The target is a peroxiredoxin family protein from Psychromonas.

Target sequence: MMIKYINADHLQDLMEAKKTCILNIVAAWCTDCTEQAKNVHSFAHSFTEKGISVFQINVQDEKNLFISPLHQQLTCLFGGHGFPRTILIKQGKIVDADNIEVISKKQLAQLADKFKKQLNLD

Starting nanobody, numbered sequentially along the chain: EVQLVESGGGLVQAGGSLRLSCVASGIDIKRHAFAWYRQPPGNERDWVATILGDNTKPADSVKGRFTVSRDNAKNTLYLQMNSLEPEDTATYYCWDLLHGIWGQGTLVTVSS

Predicted structure:
């Protein structure tokens, strides 16, 4: 699998280390997230080949119930409600968090092109 | 043992400014997400702002007026409060989201 699930502690470590990566915020109950999962691995593969990790974090096991206050506040910090949310992080800074419900293979390919331009990758 | 100590509260007139401090010990503020909360008299605690690394998010009610920051060398979080209004009157708390640790709070009173 090209996408690695992380927990909230690992996400905090990535931000402290000023990593450049892509973060996909999902909820276990979210059907759009399940549909995205069919297409997201090819999206991740194109970044992993360029040395950019793609991480996924689950923030709610049940609808509208965050796993913890930390998960709730991380969700808020990284753009707020709307799942799946796909975020570009550059050197520990959130630079593009307005990608909600980018689900289809075509939509994810367009998002990958957008992120590669923002990262100066071609 | 993790401890958080808030200070800098006081009485201020509407339109004024205050800077609150939260000094942490037993934990490194650069590694973890922290939040400021406030508890108005007779009400529940409300979220004010969150910080993780170089990323901050204020609540809509204080956006543009409050700024959260940190000084890693002093292991201290700050809340800069500008354009204060009477509804900002509350006890302000910093909170270590990972360990669930609250400070003792510092009282801010905004007079009209």
């Amino acid at each position: 699998m090209m996408i690695k699930y992380i927990n909230a502690d690992h996400l905090q470590d990535l931000m402290e280390a000023k990593k450049t990566c892509i973060l996909n915020i999902v909820a276990a109950w979210c059907t759009d997230c399940t549909e995205q999962a069919k297409n997201v691995h090819s999206f991740a593969h194109s970044f992993t080949e360029k040395g950019i990790s793609v991480f996924q974090i689950n923030v709610q096991d049940e609808k509208n119930l965050f796993i913890s206050p930390l998960h709730q506040q991380l969700t808020c910090l990284f753009g707020g409600h709307g799942f799946p949310r796909t975020i570009l992080i550059k050197q520990g800074k959130i630079v593009d968090a307005d990608n909600i419900e980018v689900i289809s293979k075509k939509q994810l390919a367009q998002l990958a092109d957008k992120f590669k331009k923002q990262l100066n990758l071609d | 043992e993790v401890q958080l100590v808030e200070s800098g509260g006081g009485l201020v007139q509407a339109g004024g400014s205050l800077r609150l401090s939260c000094v942490a010990s037993g934990i490194d503020i650069k590694r973890h997400a922290f939040a400021w909360y406030r508890q108005p008299p007779g009400n529940e605690r409300d979220w004010v702002a969150t910080i993780l690394g170089d990323n901050t998010k204020p609540a809509d009610s204080v956006k543009g007026r409050f700024t959260v920051s940190r000084d890693n060398a002093k292991n201290t979080l700050y809340l800069q409060m500008n354009s204060l209004e009477p509804e900002d009157t509350a006890t302000y708390y910093c909170w270590d989201l990972l360990h669930g640790i609250w400070g003792q709070g510092t009282l801010v009173t905004v007079s009209s």

All structures and effects here are computed, derived by comparing predicted complexes rather than by measurement.

## Position 100

By your best estimate, does glutamate in place of the binder's Gly100 strengthen, weaken or preserve binding? It strengthens it, by this estimate. Glycine makes no steady contact from this CDR3 position, whereas glutamate rests against target Pro69, so the gain may come from added contact surface. This design becomes the parent sequence.

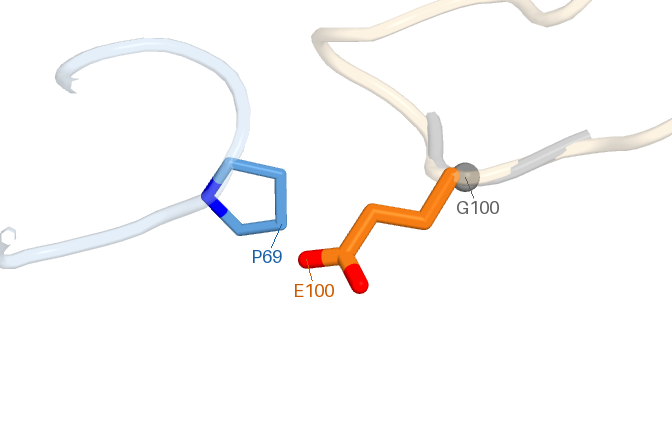
Glutamate (orange) in place of the binder's Gly100 (gray), with target Pro69 (blue). The close-ups each come from a single predicted structure, whose polar contacts are dashed; the text goes by what most predictions agree on, which may be fewer bonds.

## Position 55

Is a design with alanine in place of the binder's Asn55 worth synthesizing for tighter binding? No, it is predicted to bind far worse. In CDR2, asparagine lies against target Leu77 and Ile94 and hydrogen-bonds to the backbone of Gly92 and Ile94. Alanine cannot form side-chain hydrogen bonds, which may explain why the complex has no reliable predicted arrangement.

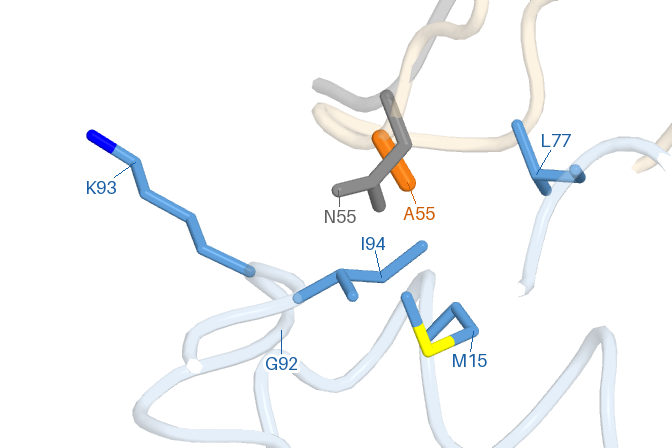
Alanine in place of Asn55, with target Leu77, Gly92 and Ile94.

## Position 52

Would ordering tyrosine in place of the nanobody's Leu52 give me a better binder? No, the prediction is a much worse one. This CDR2 leucine nestles among target Gln12, Met15 and Leu77. With tyrosine the binder's placement becomes uncertain, perhaps because the ring is too bulky.

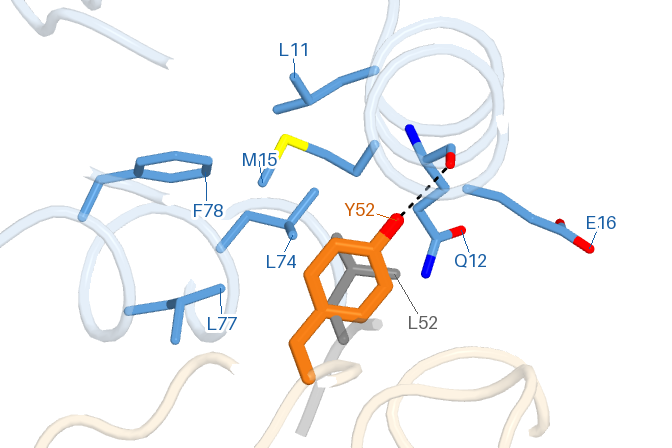
Tyrosine in place of Leu52, with target Gln12, Met15 and Leu77.

## Positions 33 and 98

What do you estimate for leucine in place of the binder's Ala33, together with asparagine in place of Leu98? Stronger binding, by this estimate. In CDR1, Leu33 keeps alanine's backbone hydrogen bond to target Gln12 and adds contact with Leu70, Gln73 and Leu74. In CDR3, Asn98 trades contact with target Leu70 for a hydrogen bond to Gln12.

Elsewhere, binder Lys57 gains a hydrogen bond to the target's Cys76 backbone, while binder Asp54 and Glu100 lose touch with target Lys93 and Pro69, respectively. Neither substitution can be credited alone, and both enter the parent sequence.

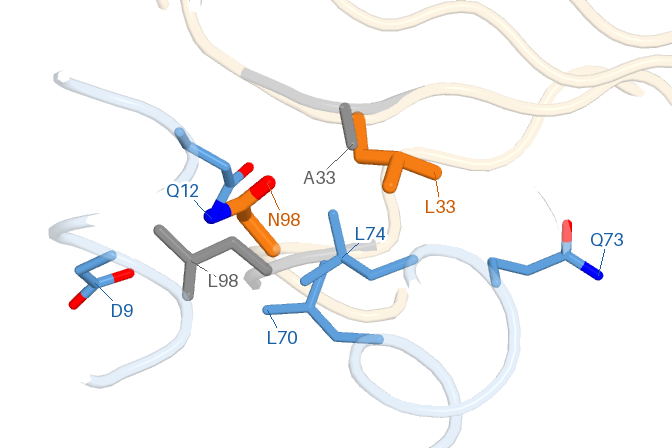
Leucine in place of Ala33 and asparagine in place of Leu98, with target Gln12, Leu70, Gln73 and Leu74.

## Position 32

Is lysine in place of the binder's His32 worth making? Yes, likely so, as predicted binding improves. The CDR1 histidine only grazes target Gln12, while the longer, positively charged lysine forms a salt bridge with target Asp9, a plausible source of the gain. Lys32 is carried forward.

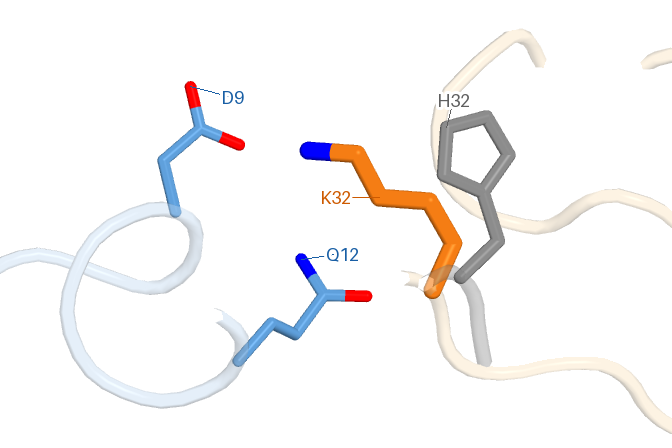
Lysine in place of His32, with target Asp9 and Gln12.

## Position 33

Would ordering phenylalanine in place of the nanobody's Leu33 get me a better binder? No, a far worse one is expected. The ring keeps target Leu70 and Leu74 and adds side-chain contact with Gln12 and Leu77, but loses Gln73. Binder Arg31 also gains a salt bridge to target Glu16, and binder Leu52 reaches target Phe78. These contacts do not explain the drop, though the ring may fit poorly.

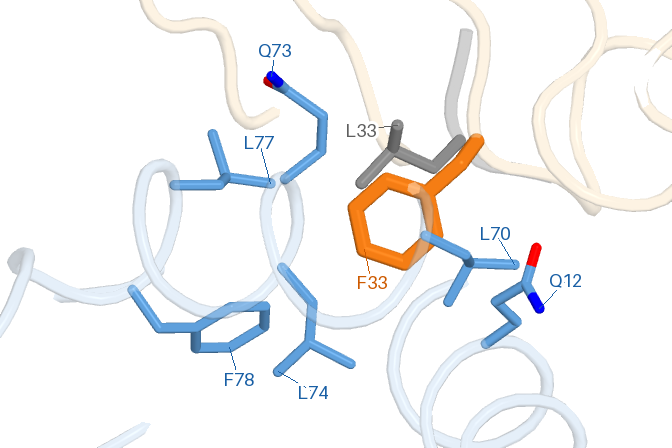
Phenylalanine in place of Leu33, with target Gln12, Leu70, Leu74 and Leu77.

## Position 97

How do you expect arginine in place of the binder's Leu97 to affect binding? It weakens it greatly, by this estimate. The CDR3 leucine covers target Pro69, Leu70 and Gln73. Arginine keeps only Leu70 and forms a salt bridge with target Asp9.

Binder Arg31 and Lys32 make new bonds to target Glu16, but binder Leu33 loses its hold on target Gln12, Leu70 and Gln73. The new charge seems to pull CDR1 out of position.

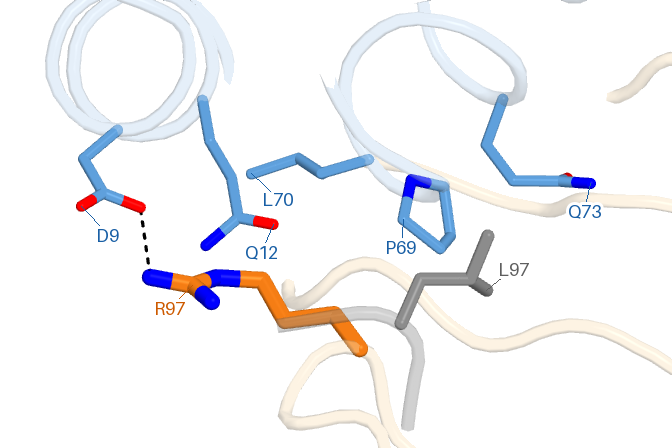
Arginine in place of Leu97, with target Asp9, Pro69, Leu70 and Gln73.

## A ring at position 97

Is phenylalanine in place of the binder's Leu97 worth synthesizing? Probably not, since predicted binding is about unchanged. The ring covers the same target residues, Pro69, Leu70 and Gln73, although framework Tyr37 and Trp47 lose their hydrogen bonds to Gln73. The site appears to tolerate a larger nonpolar group, and the parent sequence keeps leucine.

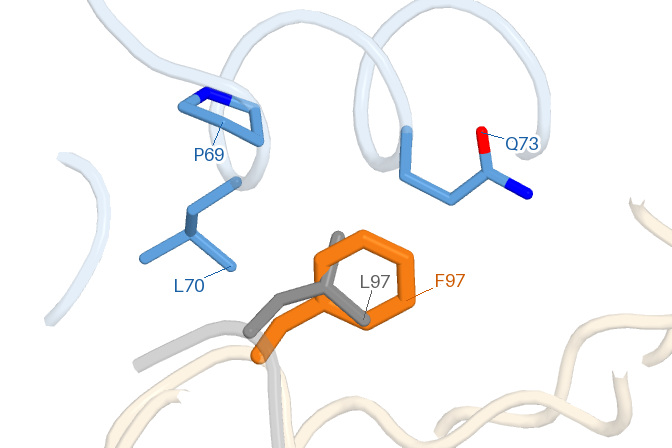
Phenylalanine in place of Leu97, with target Pro69, Leu70 and Gln73.

## Positions 52 and 100

Would I get a better binder by ordering arginine in place of its Leu52 and aspartate in place of Glu100? No, a much worse one is predicted. The complex cannot be modelled with confidence. Arginine brings charge to leucine's spot beside target Met15 and Leu77, and the shorter aspartate may fall short of target Pro69, but their effects cannot be separated.

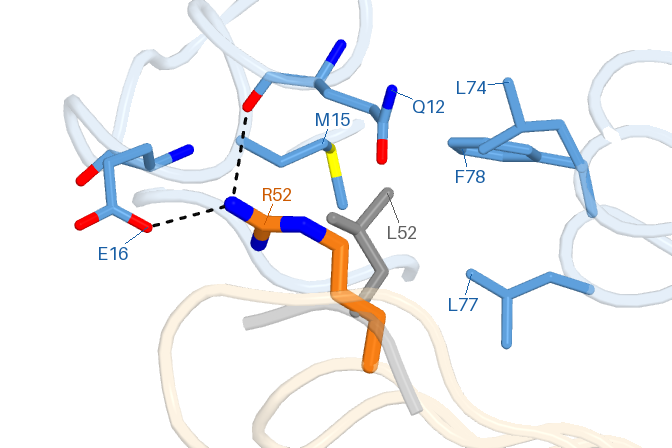
Arginine in place of Leu52, with target Gln12, Met15 and Leu77.

## An amide at position 33

What is your estimate for asparagine in place of the binder's Leu33? Binding weakens sharply, by this estimate, and no dependable arrangement emerges. Asparagine is close to leucine in size but polar, so it probably suits the oily surface of target Leu70 and Leu74 poorly.

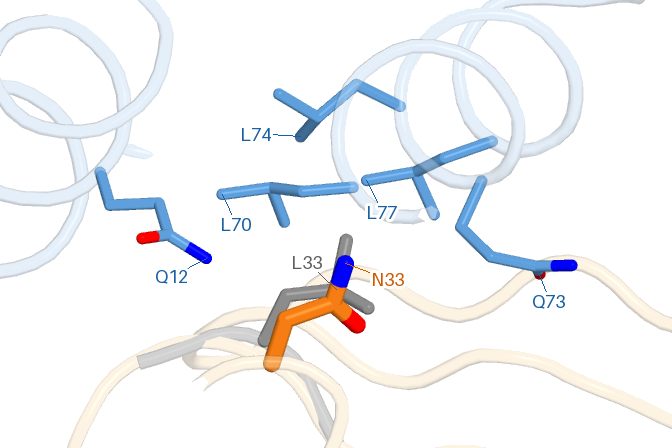
Asparagine in place of Leu33, with target Leu70, Gln73 and Leu74.

## Positions 30 and 97

Should I synthesize a design with glutamate in place of the binder's Lys30 and lysine in place of Leu97? No, it is expected to bind far worse. In CDR1, Lys30 only brushes target Glu16, and glutamate puts a like charge near it. Lys97 keeps target Pro69 and Leu70 but loses Gln73. Repulsion, charge against a nonpolar patch, or both could be responsible.

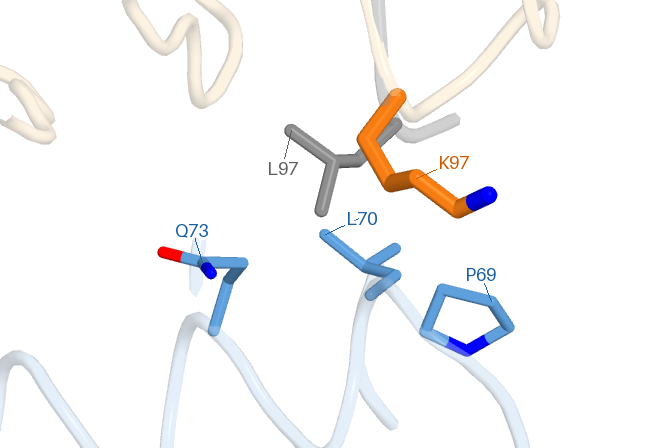
Lysine in place of Leu97, with target Pro69, Leu70 and Gln73.

## Another look at position 32

Would ordering arginine in place of the nanobody's Lys32 give me a better binder? No, an equivalent one is predicted. Arginine leans on target Gln12 and pairs with Asp13 instead of Asp9. One salt bridge apparently substitutes for another, and the parent sequence retains lysine.

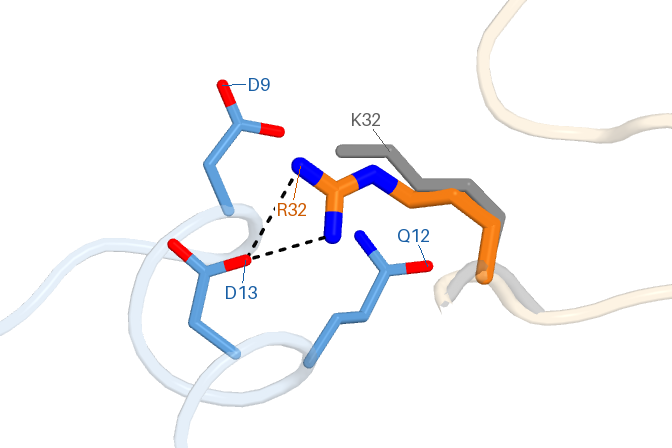
Arginine in place of Lys32, with target Asp9, Gln12 and Asp13.

## Positions 52 and 97

Does valine in place of both Leu52 and Leu97 on the binder strengthen, weaken or preserve binding? It weakens it greatly, by this estimate. Val52 keeps target Met15 and Leu77 but loses Gln12, while Val97 retains leucine's partners. Binder Trp47 lets go of target Gln73, and binder Lys57 loses its bond to the target's Cys76 backbone. The shorter side chains may loosen the fit, though neither is tested alone.

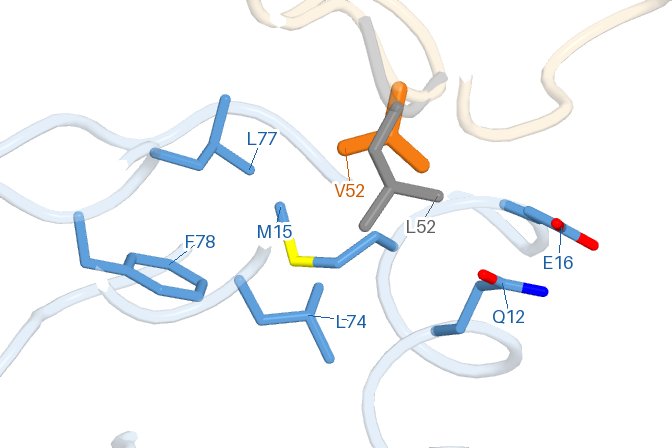
Valine in place of Leu52, with target Gln12, Met15 and Leu77.

## Positions 31 and 97

Is glycine in place of both Arg31 and Leu97 on the binder worth making? Yes, likely so, because tighter binding is predicted. Where arginine rests against target Glu16, Gly31 forms a backbone hydrogen bond with it, and binder Lys30 gains a salt bridge to the same residue.

Gly97 gives up target Pro69 and Gln73 and scarcely reaches Leu70, but binder Trp95 now meets Gln73. Removing the side chains may let their neighbours settle closer. Both glycines join the parent sequence, with no way to divide the credit.

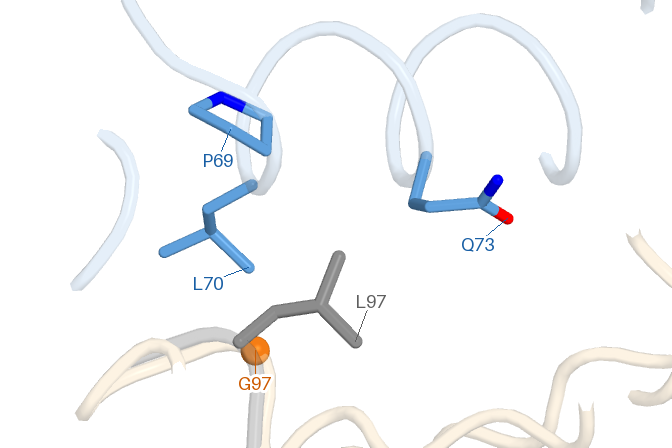
Glycine in place of Leu97, with target Pro69, Leu70 and Gln73.

## An isomer at position 33

Would isoleucine in place of the nanobody's Leu33 be a better binder to order? No, a worse one is predicted. It keeps the backbone bond to target Gln12 and the contacts with Leu70, Gln73 and Leu74, and also presses against Gln12. The contacts do not account for the loss, but branching nearer the backbone may fit less comfortably.

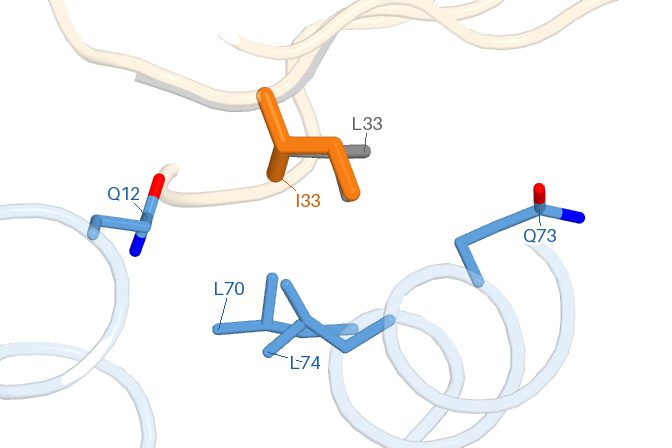
Isoleucine in place of Leu33, with target Gln12, Leu70, Gln73 and Leu74.

## Positions 52 and 55

What do you estimate for proline in place of the binder's Leu52 and glutamine in place of Asn55? Much weaker binding, by this estimate, with the binder's position left unresolved. Proline may distort CDR2 and lose leucine's contact with target Met15 and Leu77. The longer glutamine may miss asparagine's bonds to the target's Gly92 and Ile94 backbone. Either could suffice.

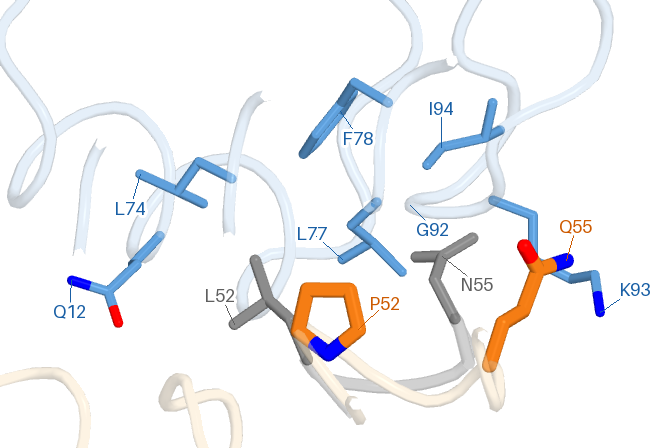
Proline in place of Leu52 and glutamine in place of Asn55, laid onto the parent sequence's pose, with target Leu77, Gly92 and Ile94.

## Position 50

Is isoleucine in place of the binder's Thr50 worth synthesizing? Probably not, as modelled binding looks about the same. This CDR2 threonine hydrogen-bonds to target Gln73, whereas isoleucine lies against Gln73, Cys76 and Leu77. Binder Trp47 also loses its bond to Gln73, so added packing seems to offset lost polar contacts. Threonine stays.

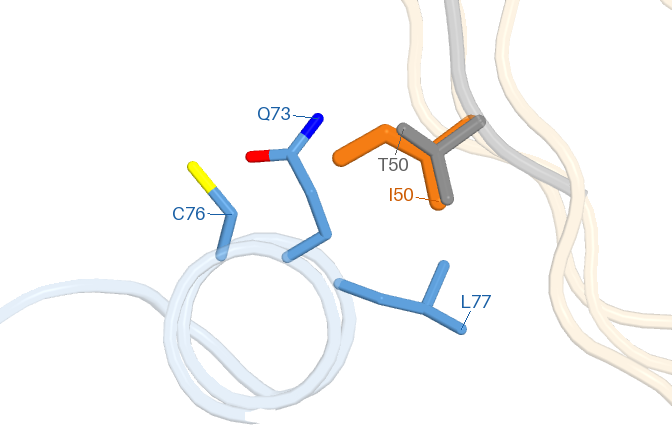
Isoleucine in place of Thr50, with target Gln73, Cys76 and Leu77.

## An acid at position 97

Would ordering glutamate in place of the nanobody's Gly97 give me a better binder? No, a far worse one is expected. Glutamate touches target Pro69, Leu70 and Gln73 and bonds to the Leu70 backbone, and binder Arg70 gains a salt bridge to target Glu16. However, binder Trp95 loses target Pro69 and Gln73, and binder Trp47 loses its bond to Gln73. Displacing tryptophan with a charged group probably costs more than these additions return.

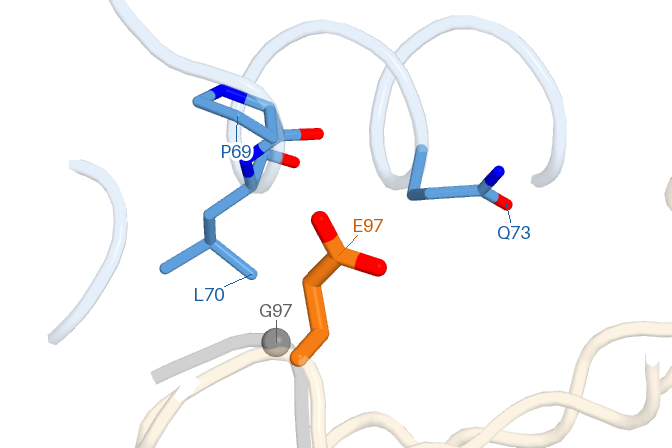
Glutamate in place of Gly97, with target Pro69, Leu70 and Gln73.

## What the target favors

The best design carries Gly31, Lys32, Leu33, Gly97, Asn98 and Glu100. It is predicted to bind far better than the starting nanobody, with a confidently modelled interface.

Final sequence: EVQLVESGGGLVQAGGSLRLSCVASGIDIKGKLFAWYRQPPGNERDWVATILGDNTKPADSVKGRFTVSRDNAKNTLYLQMNSLEPEDTATYYCWDGNHEIWGQGTLVTVSS

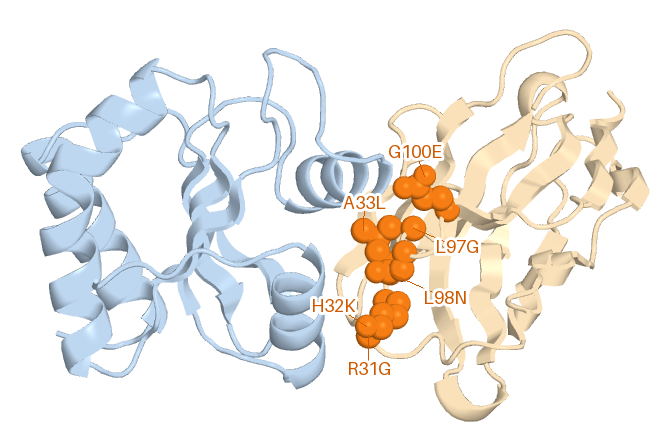
The whole final complex, with the target pale blue, the binder pale orange and side chains that differ from the start as orange spheres.

The predictions favor leucine at binder positions 33 and 52, against the target's helical surface around Met15, Leu70, Leu74 and Leu77. They also favor keeping binder Asn55, whose amide bonds to the target's Gly92 and Ile94 backbone. Binder Tyr37, Trp47 and Thr50 hydrogen-bond to target Gln73, though isoleucine serves about equally at position 50. In CDR3, binder Trp95 and Glu100 cover target Pro69, and Asn98 bonds to target Gln12.

Near target Asp9, Asp13 and Glu16, the predictions favor positive side chains at binder positions 30 and 32, although Lys32's salt bridge is not evident in the final complex. Glycine at position 97, paired with glycine at 31, comes out ahead. The predictions argue against charge at 97, an aromatic, polar or beta-branched replacement for Leu33, and disturbing Leu52 or Asn55.